Nanobody mutations against a Synergistales pyrimidine/purine nucleoside phosphorylase

Target phosphorylase sequence, possibly a single domain: MSEFINSVDVKVKVNIYCDGKVQSRTLRYPDGKTQTLGVYLPGEFEFHSDGPEKVVMTAGAVEVLFPGDKGWRLVETGGCYDVPANTVFKVRCSEISEYICDFL

Starting nanobody (VHH) sequence: QLQLVESGGGLVQAGGSLRLSCTASGRTYGMGWFRQGPGKEREFVALINFLRDTTYYADSVKGRFTISRDNAKNTLYLQMNSLKSEDTAVYYCAADTAEDADKVAFDYWGKGTRVTVSS

The site centred on the target strand containing E46, F47 and H48, together with nearby Y17 and the loop residue D50. In the starting design, binder residues D102, V104 and F106 made backbone-to-backbone hydrogen bonds with target D50, H48 and E46, respectively. Binder F34, F44, L47 and Y56 covered a patch formed by target E46, H48, N86 and V88. Numbering is sequential along each chain and follows no antibody scheme.

All structures and binding effects described here were computed, and none was measured. Each trial was built on and compared with the baseline, meaning the best design up to that point.

Trial 1. Were the binder to take on R52→K, the predicted result would be essentially no change in binding. Arginine lay against target D50 and formed a salt bridge with it, and lysine did the same. Either long, positive side chain seemed able to serve this carboxylate. The baseline kept R52.

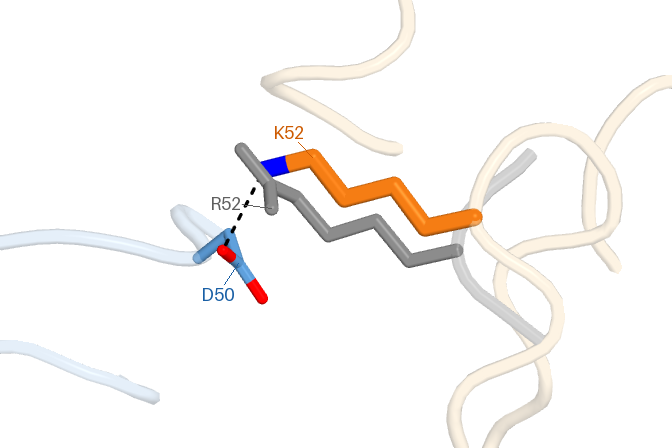
R52→K beside target D50, with the old side chain in gray, the new one in orange and the target in blue. These views use one predicted model apiece and draw its polar contacts as dashes; the description keeps to bonds found in a majority of the models.

Trial 2. Once F106→Y was introduced, the binder became a far weaker one in the prediction. F106 had rested against target E46, F47 and H48 while its backbone bonded to E46. The tyrosine variant could not be placed reliably, so its contacts were unknown. The added hydroxyl may have lacked room or a polar partner. The baseline was unchanged.

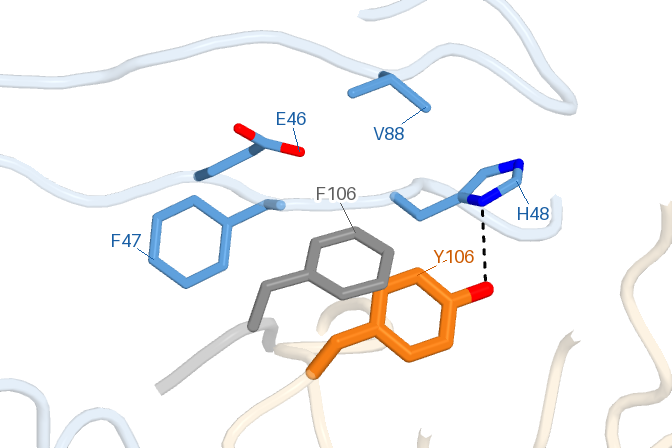
F106→Y with target E46, F47, H48 and V88.

Trial 3. When T54→L, Y56→A and A105→L were made together, predicted binding went down sharply. Binder T54 had only grazed target D50, Y56 had covered target H48 and N86 and hydrogen-bonded to D50, and A105 had sat against target Y17 and F47. No dependable complex emerged. Losing the ring at 56 and crowding at 105 were both plausible causes, but the trial could not separate them. All three mutations were dropped.

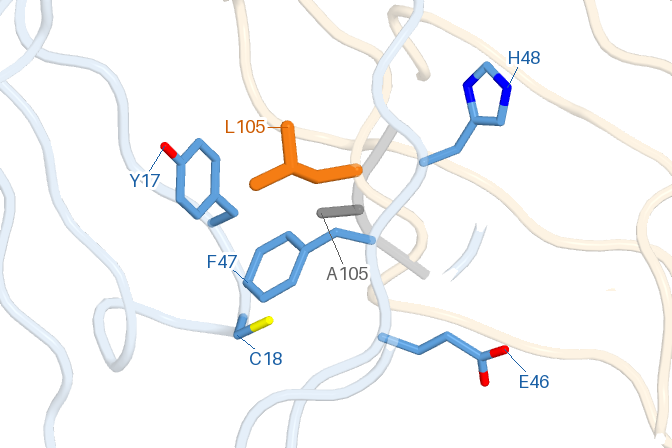
A105→L among target Y17, C18, E46, F47 and H48.

Trial 4. As modelled, D100→R was a loss for binding. Aspartate had touched and hydrogen-bonded to target Y17. Arginine preserved both interactions, reached target N15 and bonded to the backbone of I16. However, binder A98 left target Y17, and binder D102 came close to the like-charged target E53. These shifts may have outweighed the additions, and D100 stayed.

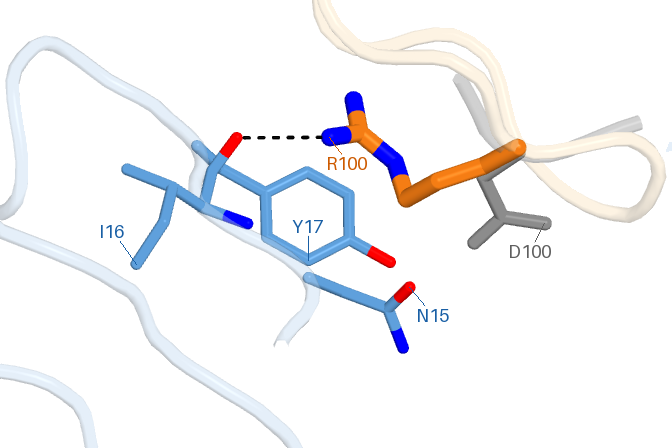
D100→R with target N15, I16 and Y17.

Trial 5. After K103→R, the binder was expected to bind about as before. Lysine had lain along target Y17 and F47 and formed a salt bridge with E53. Arginine retained the bridge without the aromatic contacts, at no apparent net cost. The baseline kept K103.

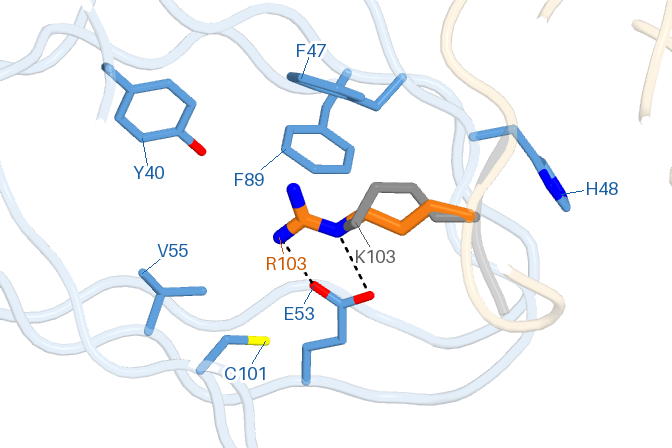
K103→R amid target residues including Y40, F47, E53 and F89.

Trial 6. Predicted binding after V104→Y deteriorated. Tyrosine preserved valine's backbone bond to target H48 and added contact with H48 and D50. Other contacts appeared, including a salt bridge from binder E41 to target K90. However, binder D102 lost its backbone bond to target D50, and binder D100 and D107 no longer packed against target Y17 and C18, respectively. The large ring may have unseated the binder's loop. V104 stayed.

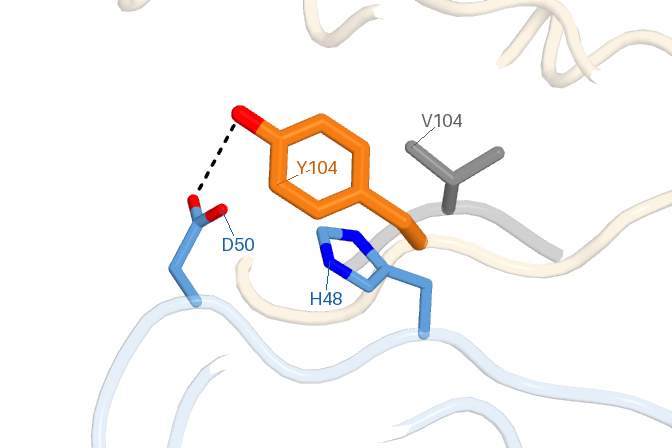
V104→Y next to target H48 and D50.

Trial 7. With D102→R, the predicted result was an improvement in binding. Like aspartate, arginine made the backbone bond to target D50 and leaned on target F103, but it also reached target T26 with a hydrogen bond. Replacing a negative charge with a positive one near the target's acidic D50 and E53 may have helped too. This design became the baseline.

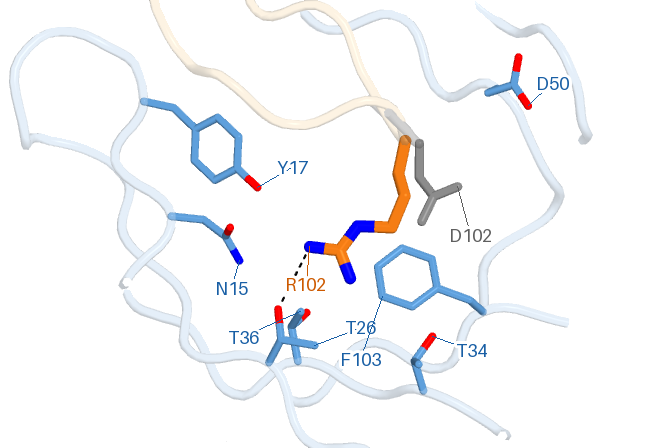
D102→R with target residues including T26, D50 and F103.

Trial 8. Once Y56→L, A98→W and R102→L were introduced, the binder was modelled as much weaker. In the baseline, binder Y56 met target H48, N86 and V88, binder A98 touched target Y17, and binder R102 bonded to target T26. The mutations removed a ring, added bulk and took away a polar group, respectively. With no trustworthy placement of the variant, the cause remained open. None was carried forward.

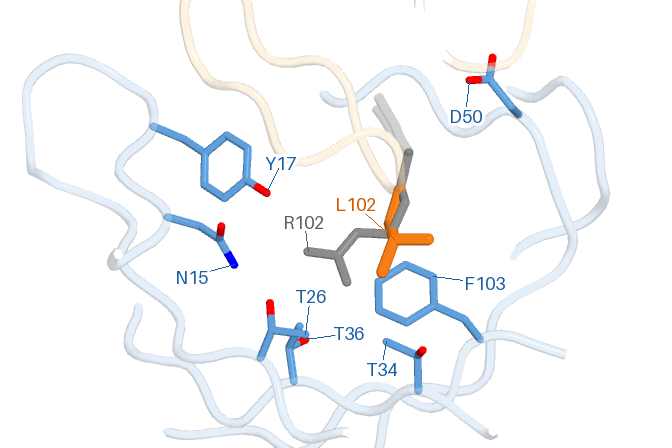
R102→L with target residues including T26, D50 and F103.

Trial 9. When A105→M was made, computed binding fell steeply. Methionine kept alanine's contacts with target Y17 and F47 and extended to V22 and F45. Meanwhile, binder K103 came off target Y17 and F47, and binder R52 stopped packing against target D50. The longer side chain probably made room for itself at its neighbours' expense. The baseline kept A105.

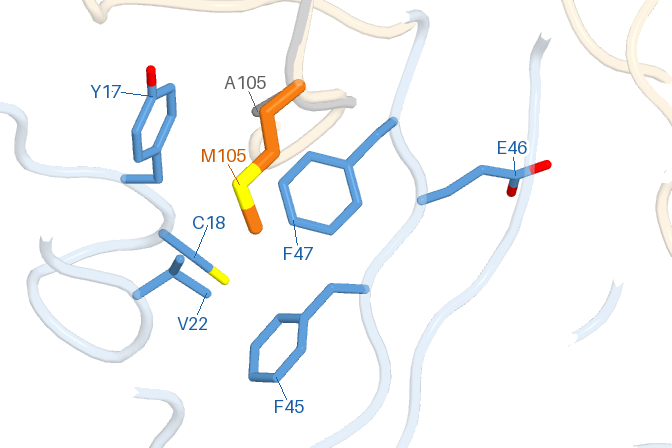
A105→M with target residues including Y17, V22, F45 and F47.

Trial 10. As modelled, the combination of Y56→F, A98→S and K103→L was a gain for binding. F56 still covered target H48, N86 and V88, without tyrosine's hydrogen bond to the N86 backbone. S98 and L103 both stayed on target Y17, although position 103 lost target F47 and binder R52 lost its packing against target D50. These contacts did not explain the gain, and no single mutation could be credited. All three entered the baseline.

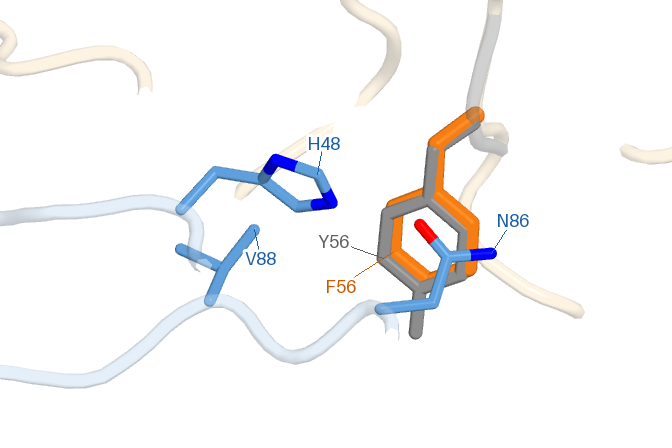
Y56→F against target H48, N86 and V88.

Trial 11. After R52→H, the binder was expected to bind more loosely. The salt bridge to target D50 gave way to a hydrogen bond. Histidine is shorter and mostly uncharged at neutral pH, and since lysine had been tolerated, positive charge appeared to matter here. R52 stayed.

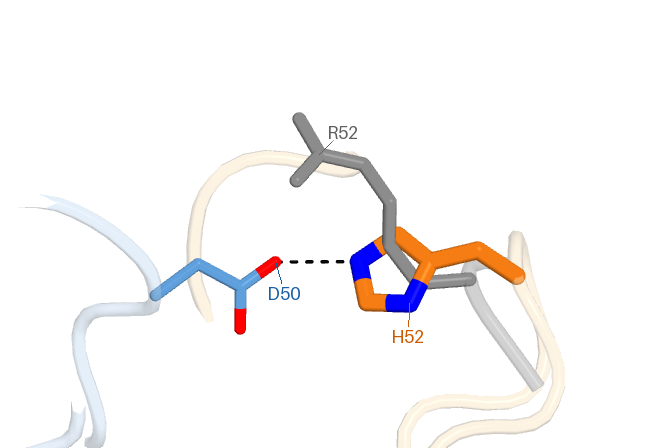
R52→H beside target D50.

Trial 12. Computed binding after E99→M deteriorated. Glutamate had formed a salt bridge with K13 in a target loop, whereas methionine only brushed that lysine. A neutral side chain of similar length apparently could not replace the charge pair. The baseline kept E99.

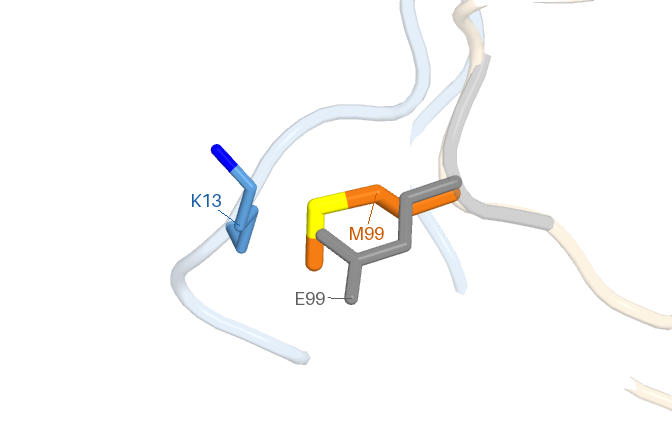
E99→M beside target K13.

Trial 13. Were the binder to take on T54→K, F56→S and L103→N, the predicted result would be a large loss of binding. K54 gained a salt bridge to target D50, S56 hydrogen-bonded to target N86, and N103 bonded to target S49 and E53. In exchange, the ring over target H48, N86 and V88 was gone, as was leucine's contact with target Y17. The polar bonds seemed a poor trade for that packing, though no mutation could be singled out. The baseline was unchanged.

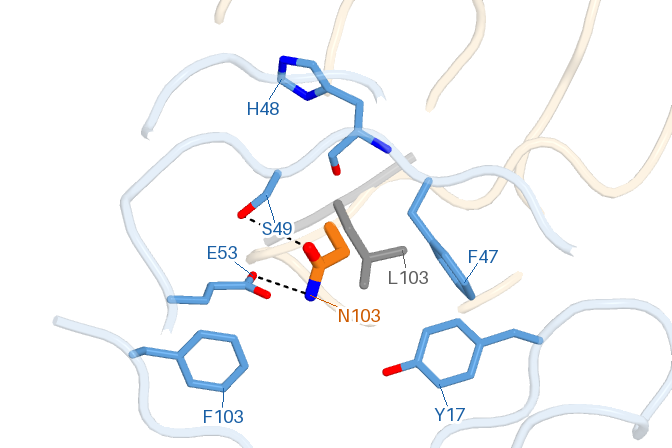
L103→N with target residues including Y17, S49 and E53.

Trial 14. Once L51→I, R102→P and L103→R were introduced, the binder was predicted to be weaker. Position 51 had no consistent target contact either way. Proline, which has no backbone NH, lost the backbone bond to target D50 as well as the bond to T26. R103 made extensive contacts, including a salt bridge to target E53 and a hydrogen bond to Y40, while binder D100 let go of target Y17. The broken bonds offered a possible explanation, but the effects were not isolated. All three were dropped.

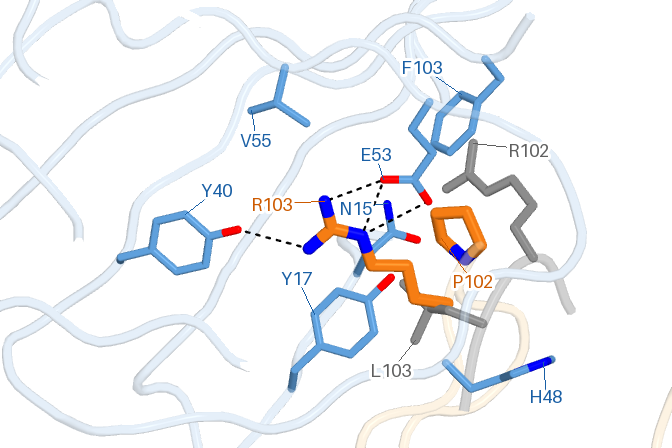
L103→R and R102→P with target residues including N15, Y17, Y40, E53 and F103.

Trial 15. When F106→S was made, predicted binding dropped a long way. Serine was presumably too small and polar to replace the ring lying on target E46, F47 and H48, and the variant had no reliable docked position. Together with the tyrosine result, this suggested a close fit for phenylalanine. F106 stayed.

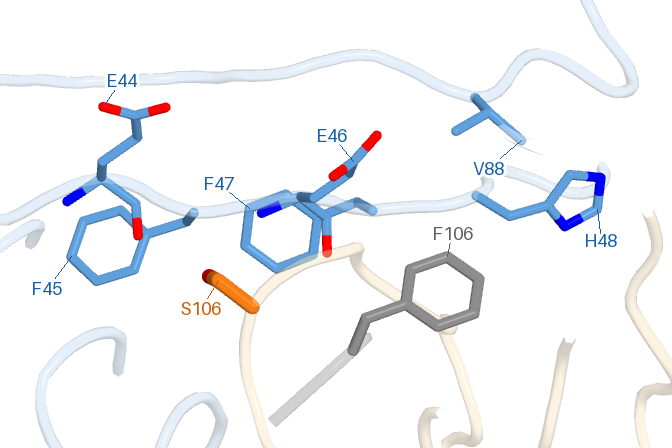
F106→S, with the variant laid onto the earlier design's pose, near target residues including E46, F47 and H48.

Trial 16. As modelled, F56→Q was a major loss for binding. Phenylalanine had spread across target H48, N86 and V88, whereas glutamine scarcely reached H48 and N86. This patch appeared to need the broad, flat face of a ring, which a flexible amide could not supply. The baseline kept F56.

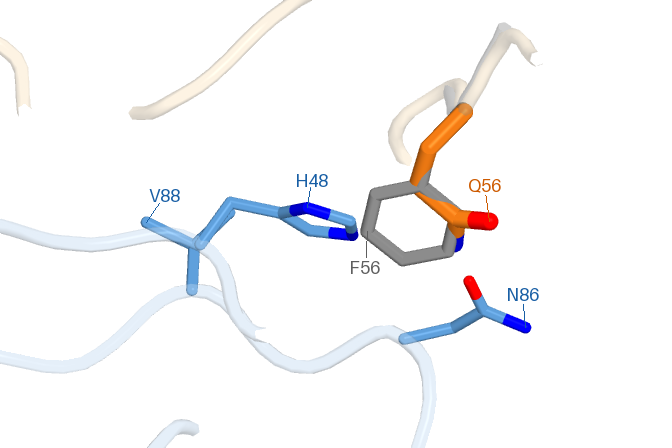
F56→Q with target H48, N86 and V88.

Trial 17. After A105→W, the binder was expected to bind far more loosely. Alanine had been tucked against target Y17 and F47, and no credible arrangement was found for the tryptophan variant. As with methionine, lack of space was the likely reason. A105 stayed.

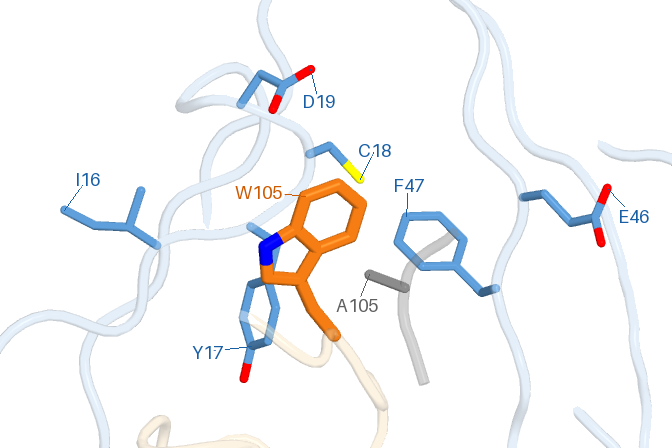
A105→W with target residues including Y17, C18, E46 and F47.

Trial 18. Predicted binding after D107→F improved. Aspartate had touched target C18 and hydrogen-bonded to its backbone. Phenylalanine lay across target C18, D19, K21 and F45, while binder D96 took over bonding to the C18 backbone. Binder L103 also gained target F47 and S49, although binder A105 lost target Y17. The ring probably helped by covering more surface while the target backbone still had a partner. This design became the baseline.

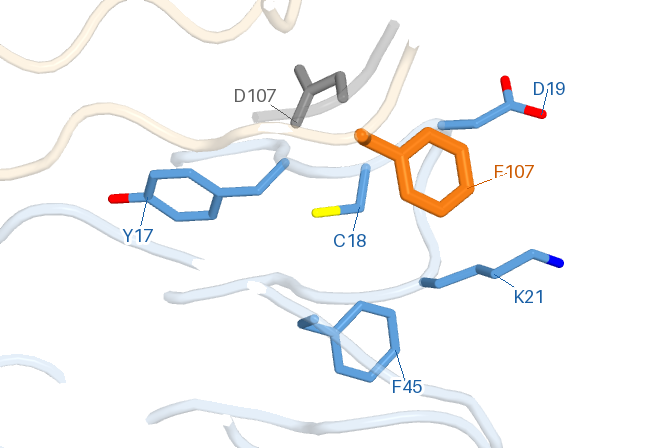
D107→F among target Y17, C18, D19, K21 and F45.

Trial 19. With A105→H, the predicted result was a severe loss of binding. Alanine touched target F47 in this baseline. Histidine touched both F47 and Y17, but binder L103 lost its own contact with target Y17. Again, a larger residue at 105 seemed to displace a neighbour. The mutation was not kept.

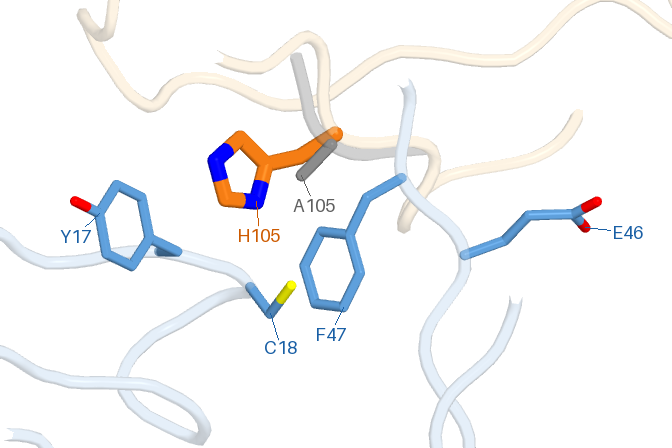
A105→H with target Y17, C18, E46 and F47.

The best design overall came from trial 18. It carried Y56→F, A98→S, D102→R, K103→L and D107→F, had a confidently modelled interface, and was predicted to bind far better than the starting nanobody.

Final sequence: QLQLVESGGGLVQAGGSLRLSCTASGRTYGMGWFRQGPGKEREFVALINFLRDTTFYADSVKGRFTISRDNAKNTLYLQMNSLKSEDTAVYYCAADTSEDARLVAFFYWGKGTRVTVSS

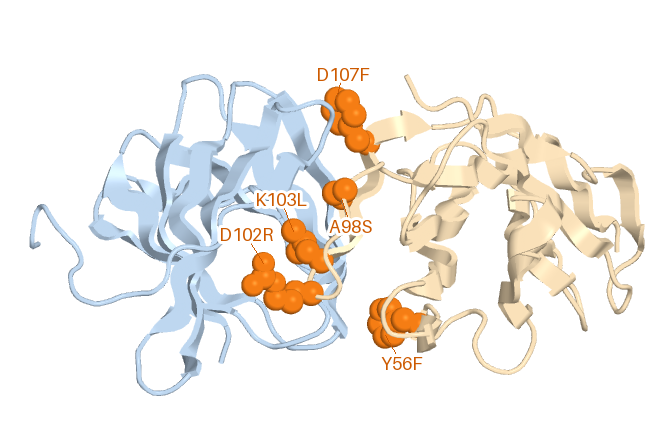
The whole final complex, with the target in pale blue, the binder in pale orange and the side chains that differ from the start as orange spheres.

The predictions favored a binder whose backbone at 102, 104 and 106 paired with target D50, H48 and E46. Along that stretch they preferred arginine to aspartate at binder position 102 and valine to tyrosine at 104, with a small alanine at 105 and phenylalanines at 106 and 107. They also favored an aromatic ring at binder 56 over target H48, N86 and V88, a positive residue at 52 facing target D50, glutamate at 99 facing target K13, and aspartate at 100 on target Y17. Binder F56, S98 and L103 were shown to improve the prediction only as a set.

The changes to avoid, according to the predictions, were enlarging binder A105, replacing F106 with tyrosine or serine, removing the ring at 56, and neutralizing 52 or 99. Extra contacts alone were a poor guide, since larger residues at 100, 104 and 105 touched more of the target while their neighbours lost contacts and predicted binding fell.